The target is a CHY zinc finger protein from Lactobacillales, possibly just one domain of it: MSINYVQQIYGTQLDEAGRCCHYQKEEDVVALKCGRCQTYYACFKCHDEWETHHFHAIDRADLAPVMCGACHQTLSYEQYQTQRCPYCAHAFNPGCSLHHEIYFK

The starting design is a 70-residue minibinder: QLPPQMQHFLSKFEPEEADLAERVRRIVAAQMEKLGDQGAVDWFYENMLGEVKAELERRRAERRAAQQHQ

Folding the sequences together gives this model.
């Protein structure tokens, strides 16, 4: 059975590529999986507004810690670090590195 | 049927919170009639989410305290 990559991205006021009301640059298409609830959110702020727990950094060895909102393909940590989706070529915002310790451990 | 964000939010309610979940479902459904699906989610986010979260946290804290007093 193929891996199902049609997973829901959650967040506030999302557009088609998963950009939320907090981060709206063209490159803000990366959704992050919370290490506690295993849910993809557009950003940690969206997660913390909707959930009753704070975003938990996920193990870098996780199979799919990130999803590209432009094509809804999941990525490994190593693929994410190239700052570009390997499936659809969409660029990712390099400024997201400012929150790296929130998202990854 | 509720929008995905609301379904996900409500899926995290515990059985003891079913009364609150049902009230949220009814309120959101009414807003969907008036504002459409996304409009209802935006309305809930702006007007009710914080209040509902606070009530969930209060109930959960009370249950934890009661369980520790056995």
């Amino acid at each position: 059975m193929s891996i199902n990559y049609v997973q829901q991205i959650y967040g506030t006021q999302l557009d088609e590529a998963g950009r939320c009301c907090h981060y709206q640059k063209e490159e803000d298409v990366v959704a992050l999986k919370c290490g506690r609830c295993q849910t993809y959110y557009a950003c940690f702020k969206c997660h913390d507004e909707w959930e009753t727990h704070h975003f938990h950094a996920i193990d870098r060895a996780d199979l799919a810690p990130v999803m590209c909102g432009a094509c809804h393909q999941t990525l490994s940590y190593e693929q994410y670090q190239t700052q570009r989706c390997p499936y659809c070529a969409h660029a990712f915002n390099p400024g997201c590195s400012l929150h790296h310790e929130i998202y990854f451990k | 049927q509720l929008p995905p964000q609301m379904q996900h939010f409500l899926s995290k309610f515990e059985p003891e919170e079913a009364d609150l979940a049902e009230r949220v479902r009814r309120i959101v459904a009414a807003q969907m009639e008036k504002l459409g699906d996304q409009g209802a989610v935006d309305w809930f986010y702006e007007n009710m989410l914080g209040e509902v979260k606070a009530e969930l946290e209060r109930r959960r804290a009370e249950r934890r305290a009661a369980q520790q007093h056995q």

The site centres on a helical stretch of the target, D48, E49 and W50, followed by E51 and T52 in a loop. Nearby are the strand residues T39 and Y41 and a loop running through Q8, Y10, G11, T12 and Q13. The binder meets this surface with its first and third helices. Every structure here is a model, and every verdict on binding is a prediction drawn from the modelled interface, with nothing measured.

In the starting design, the target's W50 is surrounded by the binder's Q5, M6 and F9 from helix 1 and V41, F44, Y45 and L49 from helix 3. Around this largely nonpolar cluster, the binder's H8 and K12 engage the target's E51, Y45 hydrogen-bonds to E49, K53 to the target's backbone, and R60 to T52. Each mutant is built on the best design so far, called the reference, and compared with it. Mutations always refer to binder residues.

What happens with K53->D, in helix 3? The mutant is a much poorer predicted binder, and the starting design remains the reference. The lysine lies along the target's E49 and hydrogen-bonds to the backbone of D48, E49 and E51, whereas the aspartate mutant cannot be placed on the target with confidence. Backbone carbonyls at the end of a helix welcome a positive hydrogen-bond donor. Aspartate is short, cannot donate, and brings negative charge to an acidic patch, which probably explains the loss.

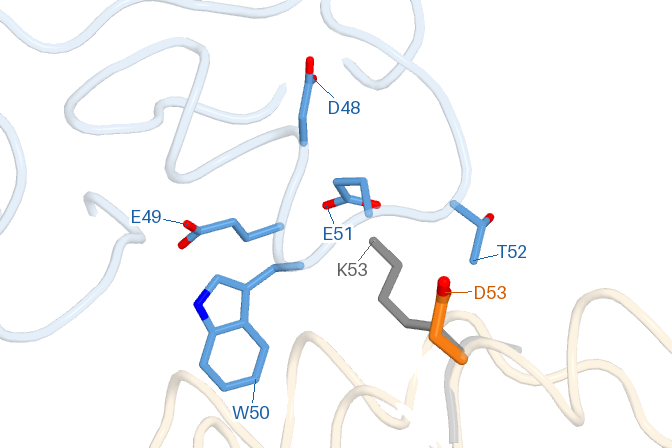
K53->D laid onto the earlier design's pose near the target's D48 to T52, with the old side chain in gray, the new one in orange and target residues in blue. Here and below, any dashes link polar atoms that lie close in one sampled model; some don't hold up in repeat predictions, and the text doesn't count them.

How does the design respond to E57->D, one turn further along the helix? It becomes a poorer predicted binder, so the glutamate stays. Both acids only graze the target's T52, and the contacts do not explain the difference. Aspartate is less comfortable in a helix than glutamate, which may contribute.

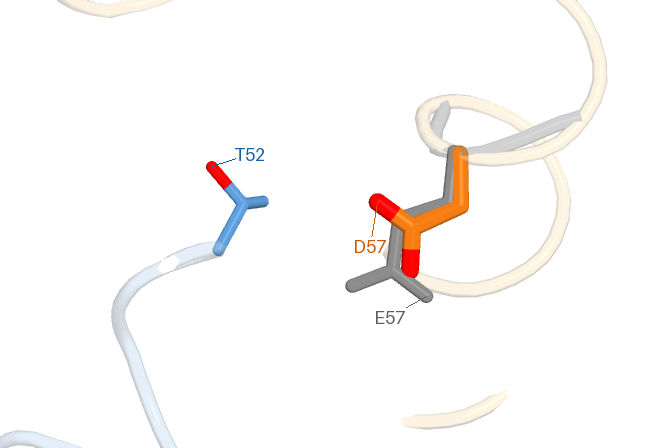
E57->D beside the target's T52.

What about F9->Y, K12->L and Y45->Q together? The result is a much poorer predicted binder, and it is dropped. In the reference, F9 rests against the target's W50, K12 forms a salt bridge with E51, and Y45 covers T12, E49 and W50 while hydrogen-bonding to E49. The mutant has no reliable docked arrangement. It adds a hydroxyl to the nonpolar cluster, removes a positive charge and gives up a ring, and any of these could be responsible.

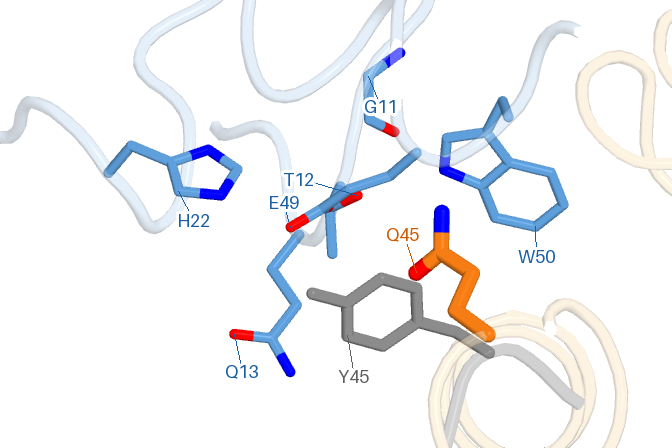
Y45->Q laid onto the earlier design's pose, with the target's T12, E49 and W50 among the residues drawn.

Now keep K12 and Y45: how does F9->Y fare alongside P4->N and L49->F? This too is a much poorer predicted binder, and the reference is unchanged. The original P4 touches the target's Q8, while F9 and L49 flank W50 from different helices. The model cannot settle on a position for the mutant. Enlarging both neighbours of the tryptophan may crowd it, though the effect cannot be separated from that of losing the proline.

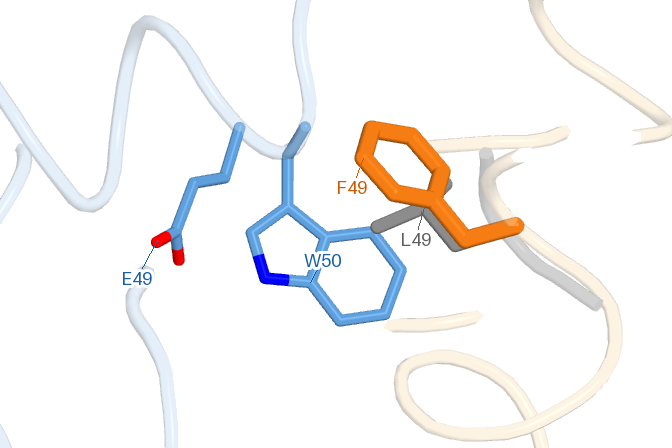
L49->F laid onto the earlier design's pose, next to the target's E49 and W50.

Does D42->S, at the edge of the interface on helix 3, make a difference? Yes, the mutant is a better predicted binder and becomes the reference. Aspartate and serine each make only glancing contact with the target's Q13, so no new interaction accounts for the gain. One possibility is that shedding a negative charge helps the binder approach an acidic site.

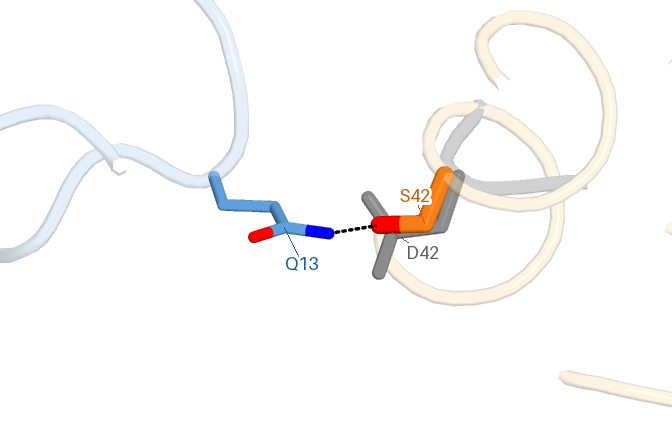
D42->S beside the target's Q13.

Can Y45->H do the tyrosine's job? The histidine version is a poorer predicted binder, and Y45 is retained. Both rings lie against the target's T12, E49 and W50, and both hydrogen-bond to E49. With the partners unchanged, the difference may lie in the quality of the fit, since histidine is smaller and more polar and would bury less nonpolar surface.

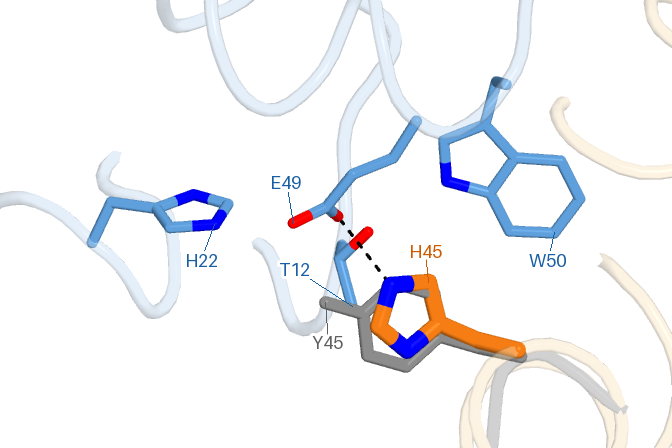
Y45->H among the target's T12, H22, E49 and W50.

What comes of combining Q5->M and M6->I in helix 1 with S42->E? A much poorer predicted binder emerges, and none of the three is carried forward. M5 keeps the glutamine's contacts with the target's Y10 and W50, but merely rests against G11 where Q5 had a backbone hydrogen bond. I6 hardly reaches W50, which M6 met closely. E42 has no steady partner, and the binder's P4 loses the target's Q8. A shorter, branched side chain at 6 and a restored negative charge at 42 are both plausible costs, but this mutant cannot apportion the blame.

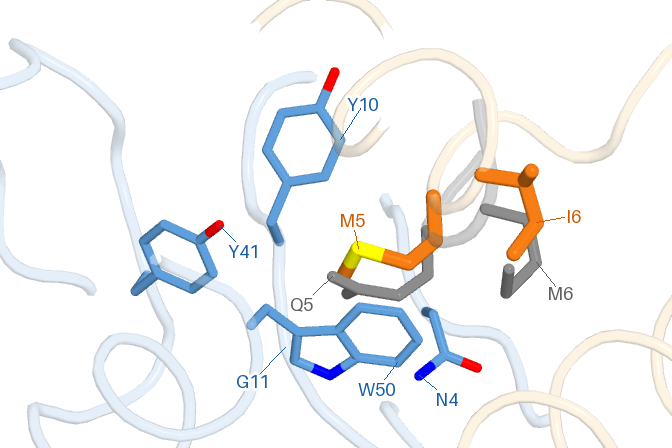
Q5->M and M6->I near the target's Y10, G11, Y41 and W50.

Given the acidic site, what do K12->R, Y45->R and E57->R achieve? They yield a poorer predicted binder, so the serine mutant continues as the reference. R12 keeps the salt bridge to the target's E51, leans on C37 and hydrogen-bonds to T39. R45 has the tyrosine's neighbours and now forms a salt bridge with E49, while R57 brushes E51 as well as T52. Elsewhere the binder's H8, L49 and L56 gain contacts with the target's Y41, E49 and T52, respectively, and P4 loses Q8.

A richer set of contacts therefore need not improve the prediction. Flexible, charged side chains are costly to immobilise and strip of water, and arginine may be an imperfect substitute for a ring beside W50, although no single mutation is isolated here.

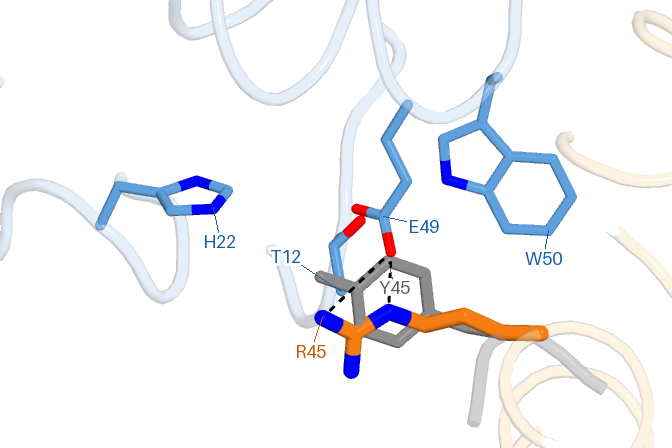
Y45->R among the target's T12, H22, E49 and W50.

And if K12->R comes with F9->N and Y45->F instead? The mutant is a much poorer predicted binder and is set aside. Its placement is too uncertain to say what becomes of the contacts that F9, K12 and Y45 make with the target. Chemically, asparagine puts a small polar group where a ring met W50, and phenylalanine lacks the hydroxyl that bonds to E49. Either could matter.

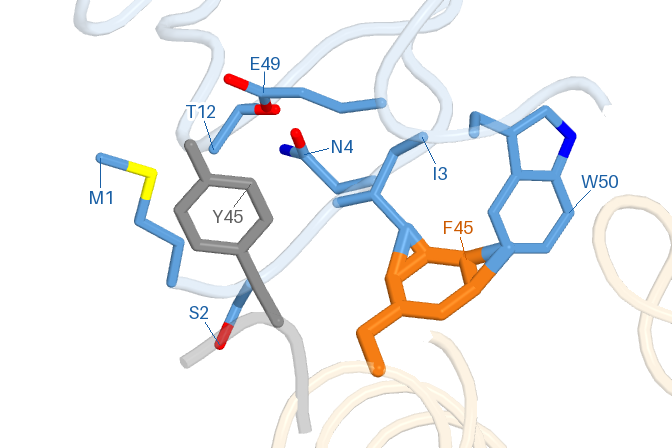
Y45->F, with the target's M1 to N4, T12, E49 and W50 drawn.

What does F9->M do on its own? It gives a much poorer predicted binder, and the phenylalanine stays. F9 sits against the target's W50, but with methionine no dependable complex is found. Because this is the only mutation, it shows that position 9 is sensitive in its own right. Methionine is nonpolar and of similar bulk, which suggests that the flat, rigid shape of the ring matters too.

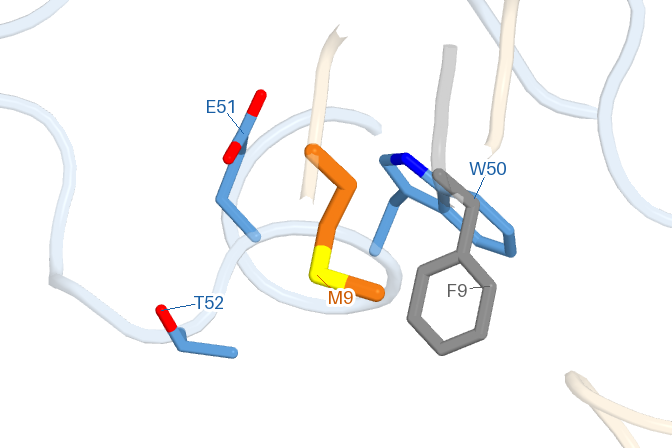
F9->M near the target's W50, E51 and T52.

Where do F9->A, L49->M and K53->Q lead? They lead to a much poorer predicted binder, again without a trustworthy binding arrangement, and the reference holds. Alanine removes the ring facing the target's W50, methionine replaces the leucine beside it, and glutamine takes away the charged amine that bonds to the target's backbone. Positions 9 and 53 have each proved sensitive alone, so little can be concluded about L49.

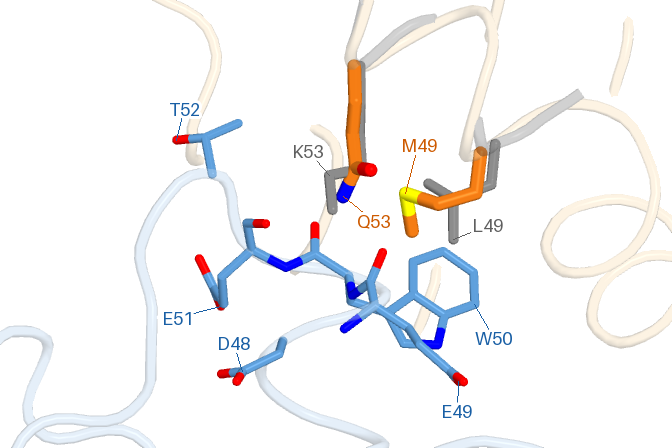
K53->Q and L49->M laid onto the earlier design's pose, along the target's D48 to T52.

How much does S42->T change things? The mutant is about as good a predicted binder as the reference, and serine is kept. Threonine's extra methyl group turns a light touch on the target's Q13 into firmer contact. That brings no evident benefit, suggesting that closer packing here is worth little by itself.

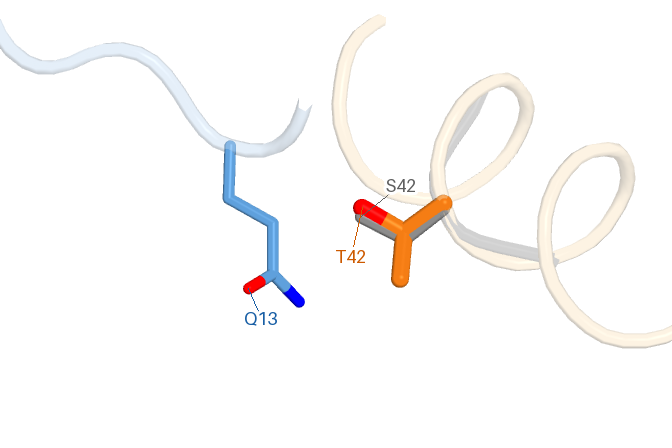
S42->T beside the target's Q13.

What is the effect of Q5->M together with S42->N and E62->A? This mutant is a better predicted binder, and all three mutations enter the reference. M5 gives up the glutamine's hydrogen bond to the target's G11 but lies across Y10, G11 and W50 and now reaches Y41, an aromatic surface well suited to methionine. N42 sits against Q13, and the binder's H8 gains a hydrogen bond to Y41. Position 62 has no lasting target contact before or after, though alanine removes a negative charge and favors a helix.

The credit belongs to the set. Q5->M also appeared in a much poorer predicted binder, so its companions there, I6 and E42, now look the likelier culprits.

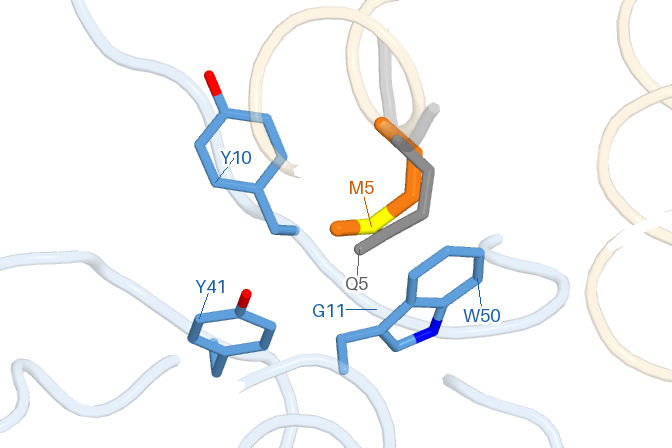
Q5->M among the target's Y10, G11, Y41 and W50.

Returning to position 57, what does E57->L bring? It makes a better predicted binder, which takes over as the reference. Where glutamate only skimmed the target's T52, leucine settles against it. Leucine can cover the threonine's methyl group, suits a helix and removes an acid near the target's E51. Any of these may help, and the short, charged aspartate tried earlier offers none of them.

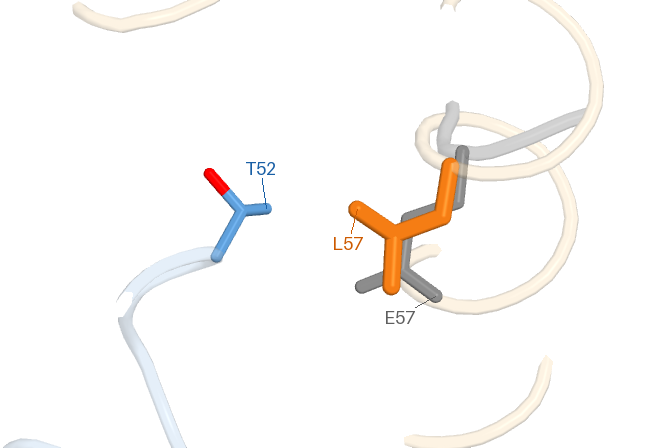
E57->L beside the target's T52.

Could K53->Y serve in place of the lysine? The mutant is a much poorer predicted binder, so K53 remains. Tyrosine keeps a hydrogen bond to the backbone of the target's E51 and rests against E51 and T52, but the backbone bonds to D48 and E49 disappear. The binder's L57 and R60 also lose hold of T52. It seems that a neutral hydroxyl cannot replace a charged amine here, and that the bulky ring disturbs its neighbours.

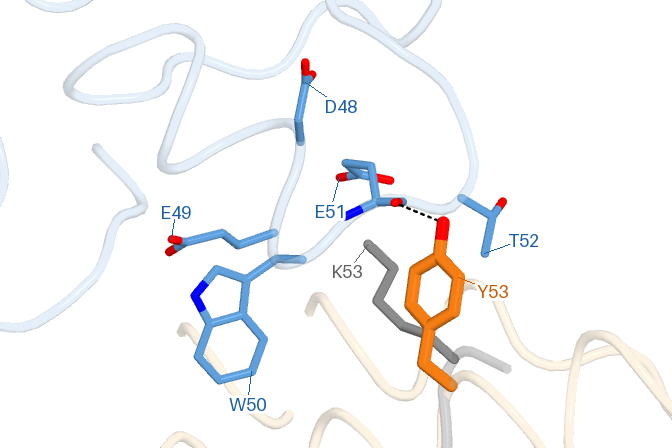
K53->Y along the target's D48 to T52.

What happens when F9->H supplies a different ring? The result is a poorer predicted binder, and F9 is retained. Histidine still lies against the target's W50 and even adds a hydrogen bond to its backbone. The complex holds together in the model, as it did not with methionine, which fits a preference for a ring. The new bond apparently fails to repay the cost of a smaller, more polar side chain in this cluster.

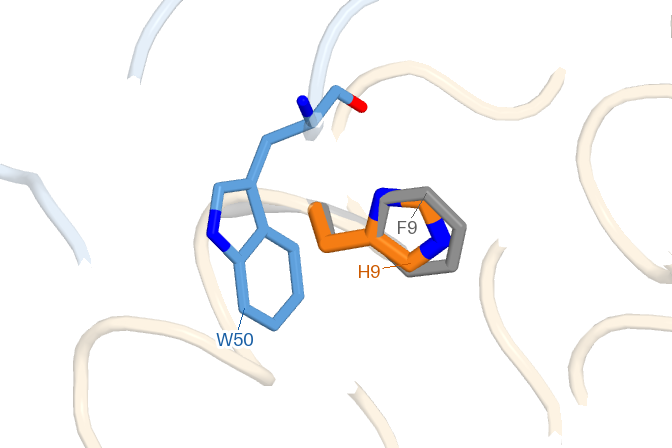
F9->H against the target's W50.

The best design overall is the reference reached with E57->L. It differs from the start by Q5->M, D42->N, E57->L and E62->A, has a confidently modelled interface, and is a much better predicted binder.

Its sequence is: QLPPMMQHFLSKFEPEEADLAERVRRIVAAQMEKLGDQGAVNWFYENMLGEVKAELLRRRAARRAAQQHQ

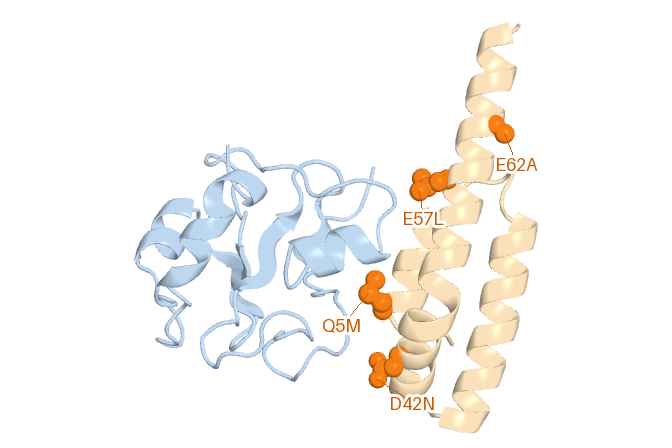
The whole final complex, with the target in pale blue, the binder in pale orange and the side chains that differ from the start as orange spheres.

For this target, the predictions favor a snug, mostly nonpolar enclosure for W50, built from the binder's M5, M6, F9, V41, F44, Y45 and L49. The clearest preferences are phenylalanine at 9 and tyrosine at 45, where the hydroxyl also reaches the target's E49. V41 and F44 are never varied, and positions 5, 6 and 49 change only in combinations, so their needs are less certain.

Around that core, the predictions favor lysine at binder position 53, bonding to the backbone of the target's D48, E49 and E51. The best design also keeps H8 and K12 facing E51 and R60 facing T52, though none is tested alone. The gains come at the margins, with leucine at 57 against the target's T52 and a small, neutral, polar residue at 42 near Q13. The models argue against acids at 42, 53 and 57, against replacing F9, Y45 or K53, and against assuming that extra hydrogen bonds or salt bridges will make up for a looser fit.